# An antibody against an archaeal Nmd3 domain

The surface this antibody covers is built around a helix, flanked by loops and strands, where nonpolar side chains lie among charged ones. It belongs to an archaeal Nmd3 N-terminal domain-containing protein, and the binder is an Fv, a pair of heavy and light variable domains. All structures and binding changes described here are computational predictions, not laboratory observations.

Target sequence: MKVKNSNKHPEYFEAILQLRPASPKLIDFIASEIERRPDVKISKIVDFKTGIDIYLTNQRFARSTLAPMIKRKFDGKLTITKALYGRHRQTNKLIYRATILFRLDEESADEDGDNEKQDE

Starting design: VH: EVQLVQSGAEVKKPGASVKVSCKASGYTFTSNYMHWVRQAPGQGLEWIGYIKSKIGMITYRRKFQGRVTMTADTSTSTVYMELSSLRSEDTAVYYCARSISKRSPFDYWGQGTLVTVSS VL: DVQVTQSPSSLSASVGDRVTITCRSSQSLSSKYYDNYLSWYLHKPGKAPQLLIYEVSNRASGVPDRFSGSGSGTDFTLTISSLQPEDFATYYCQQLYYIHYTFGQGTKVEIK

The two are predicted to dock like this:
Amino acid sequence: MKVKNSNKHPEYFEAILQLRPASPKLIDFIASEIERRPDVKISKIVDFKTGIDIYLTNQRFARSTLAPMIKRKFDGKLTITKALYGRHRQTNKLIYRATILFRLDEESADEDGDNEKQDE
Amino acid sequence: EVQLVQSGAEVKKPGASVKVSCKASGYTFTSNYMHWVRQAPGQGLEWIGYIKSKIGMITYRRKFQGRVTMTADTSTSTVYMELSSLRSEDTAVYYCARSISKRSPFDYWGQGTLVTVSS
Amino acid sequence: DVQVTQSPSSLSASVGDRVTITCRSSQSLSSKYYDNYLSWYLHKPGKAPQLLIYEVSNRASGVPDRFSGSGSGTDFTLTISSLQPEDFATYYCQQLYYIHYTFGQGTKVEIK
């Protein structure tokens, strides 16, 4: 099912994919998957020192397709929340926003440094 | 034979805007990243941002947000960078550069475009 | 953003000299999801920058073997084992921190 995007504002979005942190490998994977979906657009990206937020125009794709693929391909924790945002003025359809947080597992400093603390 | 050919030199007054083009050939334009990098006189290289045009993935270094806009015309394999509210410190040579992925180096560069902002 | 500092800022050398340029970053991105993204570029006035080294130590196509890269963590080195006349240029390292690229301030190599 595709959402008709002809009347959407340029800043329209249905989901925020939050990457903490962002990694170049993860970005390349996400870009590739969105490229395969002509019905999905990125409306904006907001960057932080600790990660990025990617605003997507299709909540079902983000929550039900992309997020599970990220979880399967990368080690990390996925948290999804969904909330009613409002009603589209022209179609009267309810608009839901989803926030999808993916926290990458990083190698622990404990693996690298447990022998270096023997002097105490 | 990857080639990146940029538009010619520009002279602008403070407060104006400039739009520099970068025409790509010899590779699949939409599948790669295009970066913009500048070098002010006597200074080093400074990364401005990138565009991956097929999916609208665009990121700018924070100091340029609000003043820079990157767009693309896939029918001509051309990327544009527009810098607004020009100041004298924006005087620089502006380069486009390609990468295959976020993790790849900038392997091909345009010839550079001198933008001079003078009072 | 990371801070990337090269040293020296400039140097004078003769053909045949061994030249060493260092690049130090304020942060290291050591994780299974980050590559060791460290590249070196050569830049001559009036020309586009040219890729020399990528992923710390890999020479780009066509780059002579007198150029070598090494390093890890926050400290990286470009070495030119025997300087040639065409090697007088400015050299830049480049790092990737998350989605942002940062160049060092450059090292100008001049003929003595």

Numbering is sequential along each chain and follows no antibody scheme. Binder residues are marked heavy or light; all others are the target's. Each trial modifies the reference, meaning the best design so far, and is compared with it.

## The loops around the target helix

Light Tyr33 touches target Ser23, Phe74, Asp75 and Leu104, while light Tyr98 lies against Pro21 and Ala22. How would you describe the predicted impact of light Tyr33Trp + Tyr98Val on binding?

Strongly negative. The variant cannot be placed reliably on the target. Tryptophan may be too bulky or valine too short, but their effects cannot be separated.

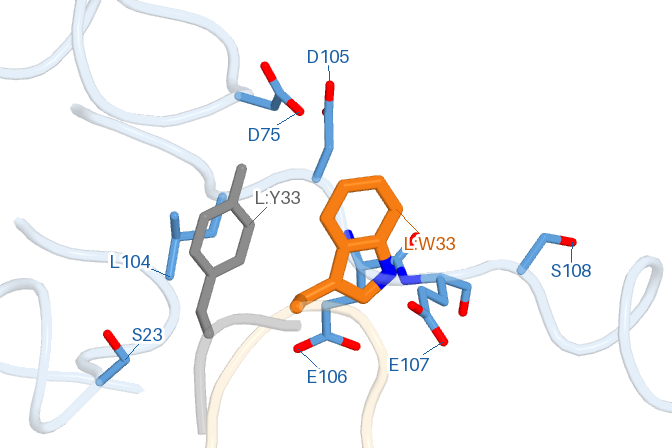
Light Tyr33Trp laid onto the earlier pose near target Ser23, Asp75 and Leu104, with the old side chain gray, the new one orange and target residues blue. Here and below, any dashes link polar atoms that lie close in one sampled model; some don't hold up in repeat predictions, and the text doesn't count them.

In CDR-H2, heavy Ile55 rests on target Ala31, Ile34 and Glu35, and heavy Met57 on Ile27, Ile42 and Ile45. What is your verdict on heavy Ile55Met + Met57Lys: tighter, looser or the same binding?

Much looser, by prediction, with no trustworthy arrangement of the complex. Lysine would bring a charge into a cluster of isoleucines, though the other substitution may also contribute.

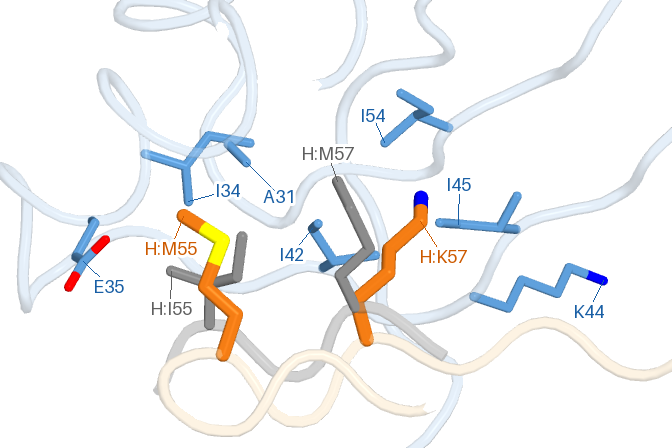
Heavy Ile55Met + Met57Lys laid onto the earlier pose, beside target Ala31, Ile34, Ile42 and Ile45.

Heavy Ile58 only grazes target Ile45. Would the heavy Ile58Trp variant bind more weakly than the reference, or more strongly?

Far more weakly, the model predicts, and its position is uncertain. So slight a contact does not explain the loss; perhaps the large ring disturbs the loop.

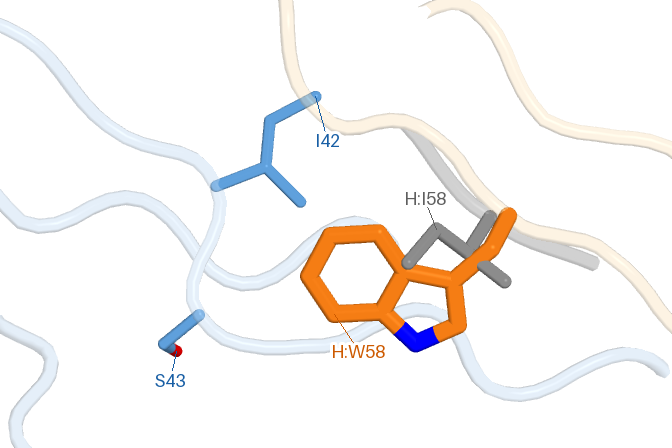
Heavy Ile58Trp overlaid on the earlier pose, near target Ile42 and Ser43.

Heavy Met57 covers the target's isoleucine cluster, and heavy Arg103, in CDR-H3, lies along Pro24 and Lys25 and forms a salt bridge with Asp28. Does heavy Met57Val + Arg103Asn leave affinity intact?

No, predicted affinity drops steeply, and the new contacts cannot be read with confidence. Shorter reach into the cluster, loss of the salt bridge, or both could be responsible.

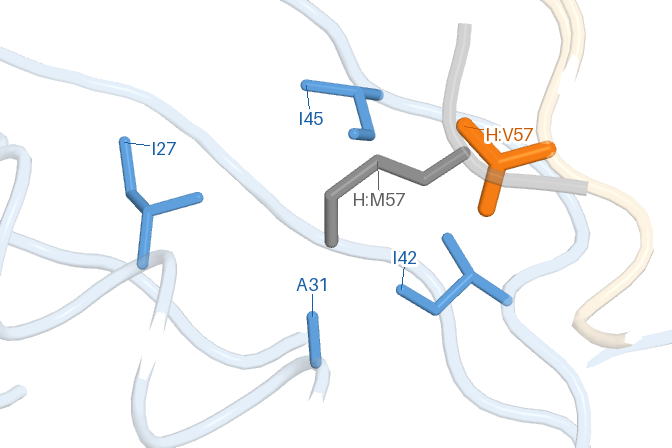
Heavy Met57Val with target Ile27, Ala31, Ile42 and Ile45.

Heavy Ile58 and heavy Ser101 make only glancing contact, with target Ile45 and Asp28 respectively. What impact would you expect from heavy Ile58Phe + Ser101Arg?

A very negative one is predicted, without a dependable binding geometry. Both side chains grow, so crowding is plausible, but neither can be singled out.

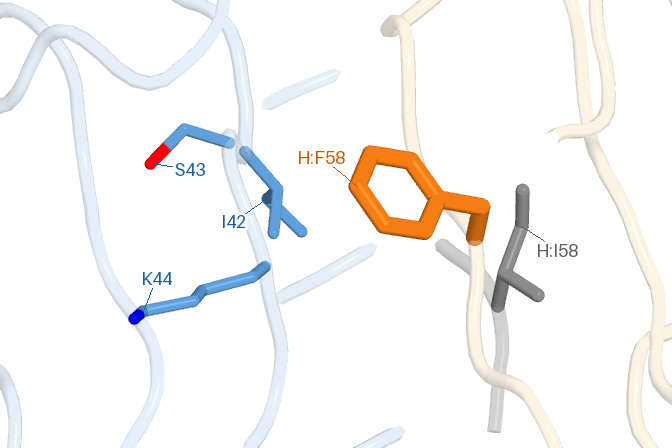
Heavy Ile58Phe beside target Ile42, Ser43 and Lys44.

## The start of the helix and its surroundings

Light Tyr34, in CDR-L1, sits against target Ser23 and Pro24 and hydrogen-bonds to the backbone of Ala22. Is binding with light Tyr34Gly tighter, looser or the same?

Far looser in the model, which finds no convincing placement. Glycine removes both ring and hydroxyl and may make the loop too flexible.

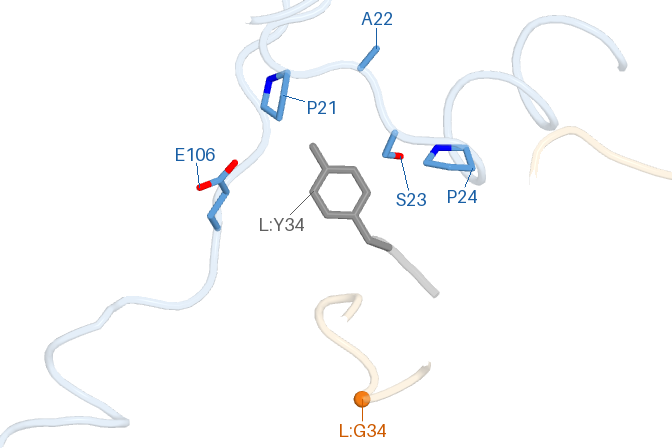
Light Tyr34Gly set onto the earlier pose, near target Ala22, Ser23 and Pro24.

The reference is still the starting design, where heavy Arg103 contacts target Pro24 and Lys25 and pairs with Asp28. Would heavy Arg103Tyr make binding weaker or stronger?

Stronger, by prediction, and this variant becomes the reference. Tyrosine lies against all three residues, suggesting that a ring here can make up for the salt bridge. The binder also shifts: heavy Ile58 meets target Asn5, and heavy Ala72 and heavy Thr74 form backbone hydrogen bonds with Val3 and Met1. Some of the gain may arise there.

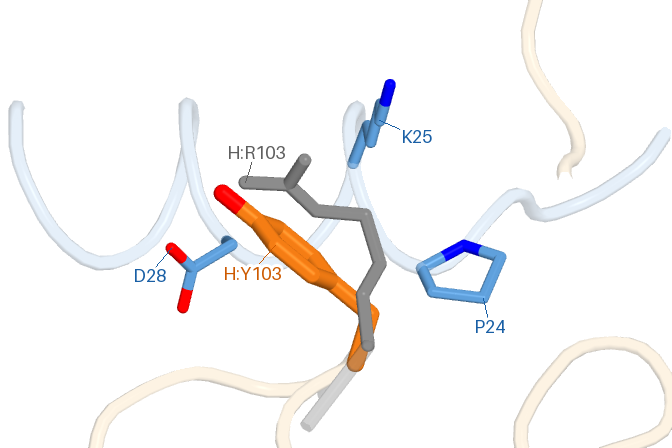
Heavy Arg103Tyr with target Pro24, Lys25 and Asp28.

Heavy Ser101 brushes target Asp28, and light Ile99 now only skims Ala22, Ile27, Asp47 and Ile52. Does affinity stay intact with heavy Ser101Arg + light Ile99Thr?

No, computed affinity falls sharply, and the pose is unreliable. Arginine at this position has now appeared in two unfavorable pairs, which casts suspicion on it without isolating it.

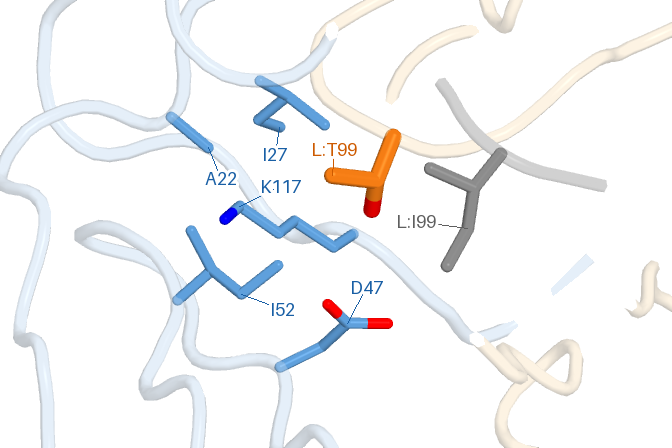
Light Ile99Thr among target Ala22, Ile27, Asp47 and Ile52.

Heavy Ile51 has marginal contact with target Val3, as light Tyr37 does with Pro24 and Lys25. How would you describe the impact of heavy Ile51Thr + light Tyr37Asn?

Severely negative, the model suggests, with no clear way of docking. The faint contacts do not account for this; either original residue may help support the antibody's own loops.

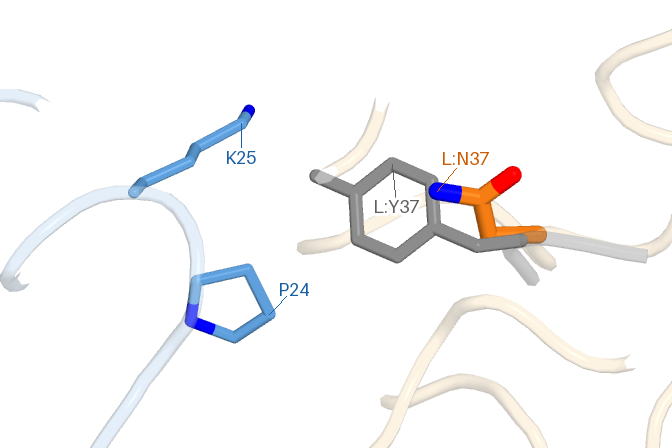
Light Tyr37Asn laid onto the earlier pose, beside target Pro24 and Lys25.

Heavy Ser101 just reaches target Asp28. What is your verdict on heavy Ser101Lys alone: tighter, looser or the same?

Much looser, as computed. Lysine scarcely engages Asp28 despite its opposite charge. Light Tyr34 regains its hydrogen bond to Ala22, but heavy Tyr33 loses one to Asp28, and heavy Lys52 and heavy Met57 leave Ala31. A long, positive side chain here seems to unsettle its neighbors, which also fits both arginine trials.

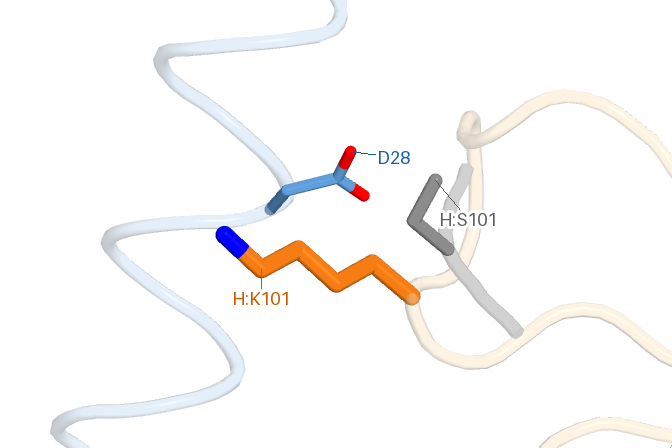
Heavy Ser101Lys next to target Asp28.

Heavy Tyr103 rests against target Pro24, Lys25 and Asp28. Would the heavy Tyr103Thr variant bind more weakly than the reference, or more strongly?

More strongly, according to the prediction, so it takes over as the reference. Threonine keeps the Pro24 contact and hydrogen-bonds to Asp28 through both side chain and backbone. The pose shifts, adding backbone hydrogen bonds from heavy Lys54 to Lys41 and heavy Ile55 to Ile42, and bringing light Asp35 against Lys25.

The heavy Tyr33 bond and the Ala31 contacts lost in the previous trial disappear here too, so their loss alone cannot explain that result. The smaller threonine may let the binder settle more favorably.

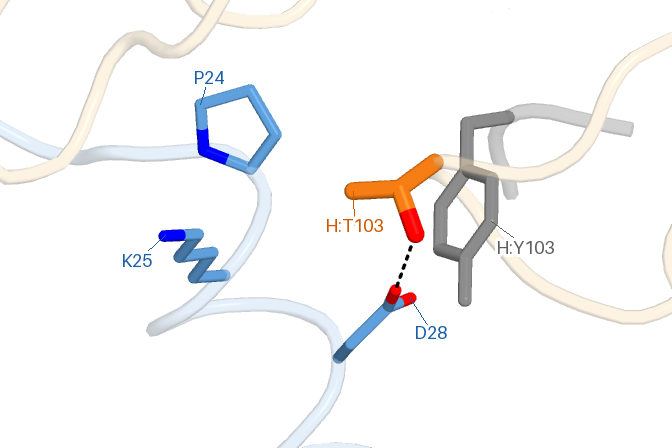
Heavy Tyr103Thr with target Pro24, Lys25 and Asp28.

## The light-chain loops and neighboring CDR-H3

Light Lys32 forms a salt bridge with target Asp75 and touches Glu107, while light Tyr34 leans on Pro24. Does light Lys32Glu + Tyr34Gly leave affinity intact?

No, a large drop is predicted, and the complex is poorly defined. The glycine was already damaging alone. Glutamate may add repulsion from the acidic target residues, but this pair cannot establish that.

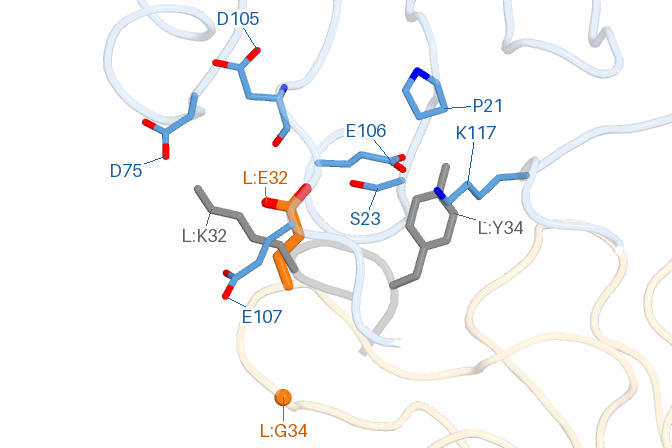
Light Lys32Glu + Tyr34Gly overlaid on the earlier pose, near target Ser23, Asp75 and Glu107.

Heavy Thr103 touches target Pro24 and bonds to Asp28. Light Tyr98 now contacts Ala22, Gly51 and Ile52 and hydrogen-bonds to the backbones of Phe48 and Gly51. What is the impact of heavy Thr103Arg + light Tyr98Asp?

Strongly negative in the prediction, with no secure placement. Restoring arginine probably undoes the earlier gains at that position, while the share due to aspartate is unknown.

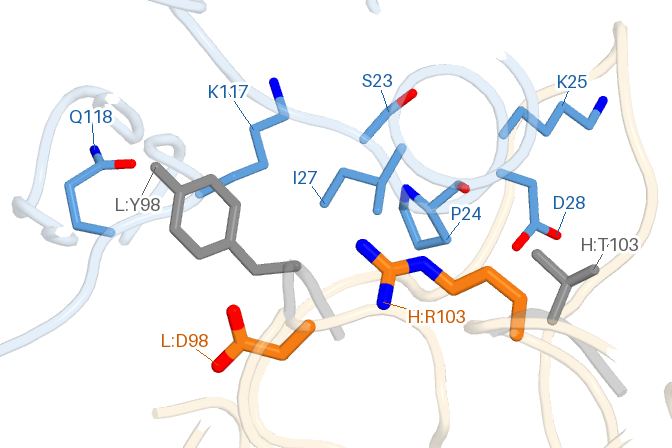
Heavy Thr103Arg + light Tyr98Asp set onto the earlier pose, with target Pro24, Lys25, Ile27 and Asp28.

Light Ile99, in CDR-L3, nestles against target Ile27, Asp47 and Ile52. Is binding with light Ile99Thr alone tighter, looser or the same?

About the same, as modelled, and the reference keeps isoleucine. Threonine exchanges packing for a hydrogen bond to Asp47. Light Tyr33 gains a backbone bond to Ser23, and light Tyr98 trades Phe48 and Gly51 for Pro21. These changes apparently balance, which further implicates heavy Ser101Arg in their earlier pairing, although the reference has since changed.

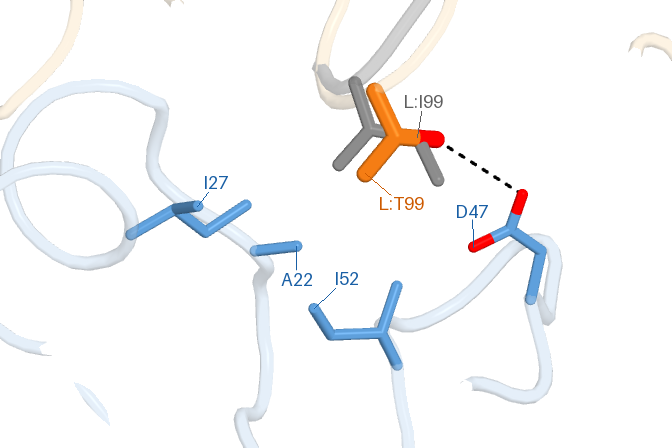
Light Ile99Thr with target Ala22, Ile27, Asp47 and Ile52.

Light Tyr98 touches target Ala22, Gly51 and Ile52 and bonds to the backbone at Phe48 and Gly51. Would light Tyr98Glu make binding weaker or stronger?

Probably neither; predicted binding is roughly equal, and the reference stands. Glutamate retains only the Ala22 contact, while light Tyr33 gains a backbone hydrogen bond to Ser23. The lost contacts seem dispensable or easily offset.

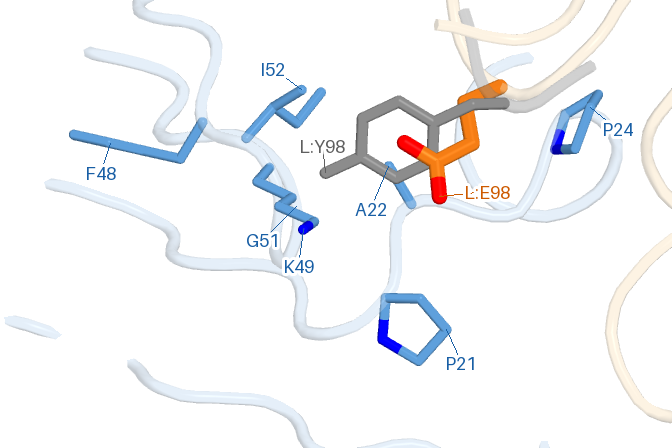
Light Tyr98Glu near target Ala22, Phe48, Gly51 and Ile52.

## Along the face of the helix

Heavy Lys102 lies against target Ile27 and hydrogen-bonds through its backbone to Asp28, while light Tyr98 still reaches Ala22, Phe48, Gly51 and Ile52. Does heavy Lys102Phe + light Tyr98Glu leave affinity unchanged?

No, predicted affinity actually increases, and both substitutions enter the reference. Phenylalanine covers Pro24, Ile27 and Asp28 and keeps the backbone bond; glutamate touches Ala22. As the pose shifts, heavy Thr103 loses its hydrogen bonds to Asp28, light Tyr33 bonds to Ser23, and light Ile99 exchanges Asp47 for Ile45.

Because the glutamate alone was neutral, phenylalanine is the likely source of the gain, perhaps because its ring suits the nonpolar proline and isoleucine better than lysine does.

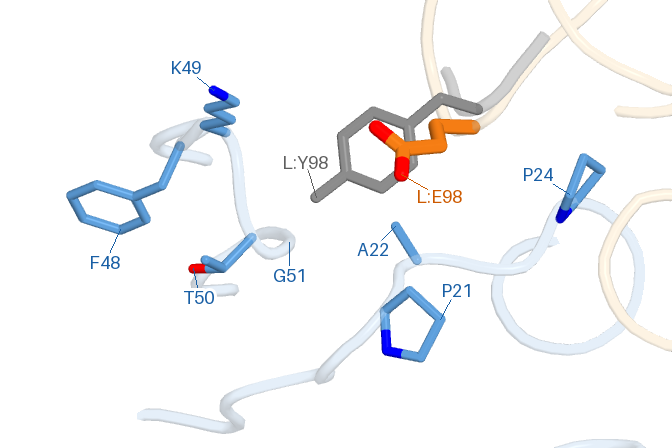
Light Tyr98Glu beside target Pro21, Ala22, Phe48 and Gly51.

Heavy Ile55 fits against target Ala31, Ile34 and Glu35 and shares a backbone hydrogen bond with Ile42. How would you describe the impact of heavy Ile55Asp?

Very negative, by prediction, so isoleucine stays. Aspartate hardly reaches any of those residues, and a new contact between light Tyr34 and Ser23 does not compensate. A negative charge probably fits poorly on a nonpolar patch beside Glu35.

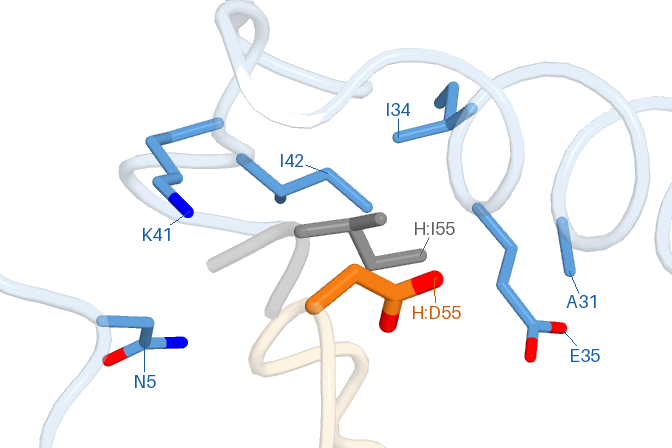
Heavy Ile55Asp with target Ala31, Ile34, Glu35 and Ile42.

## The whole interface

Which design comes out best? It carries heavy Lys102Phe + heavy Arg103Thr + light Tyr98Glu. It is predicted to bind far better than the starting design, and its interface is modelled with confidence.

Final design: VH: EVQLVQSGAEVKKPGASVKVSCKASGYTFTSNYMHWVRQAPGQGLEWIGYIKSKIGMITYRRKFQGRVTMTADTSTSTVYMELSSLRSEDTAVYYCARSISFTSPFDYWGQGTLVTVSS VL: DVQVTQSPSSLSASVGDRVTITCRSSQSLSSKYYDNYLSWYLHKPGKAPQLLIYEVSNRASGVPDRFSGSGSGTDFTLTISSLQPEDFATYYCQQLYEIHYTFGQGTKVEIK

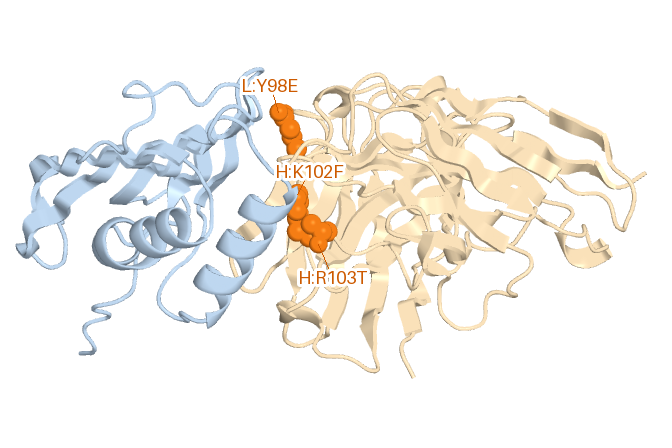
The final complex, with the target pale blue, the binder pale orange and side chains that differ from the start as orange spheres.

What does this target want from a binder? The predictions favor nonpolar cover for the helix and adjoining strand: an aromatic heavy Phe102 over target Pro24 and Ile27, heavy Ile55 on Ala31 and Ile34, and heavy Met57 on Ile42 and Ile45. They also favor keeping the light Tyr34 ring beside Pro24. At heavy position 103, small, polar threonine fares better than tyrosine, and tyrosine better than arginine.

Polar contacts border this core in the model: heavy Lys52 and heavy Lys54 with target Glu35, heavy Arg62 and light His100 with Asp47, and light Asp35 with Lys25. No trial tests them directly. CDR-L3 allows some freedom, accepting tyrosine or glutamate at light position 98 and isoleucine or threonine at light position 99.

The predictions disfavor aspartate at heavy position 55, tryptophan at heavy position 58, a long positive side chain at heavy position 101 and glycine at light position 34. Replacing heavy Met57, light Lys32 or light Tyr33 also looks risky, though that evidence comes only from paired substitutions. Even residues with little target contact, such as heavy Ile58 and heavy Ser101, are favored as they stand.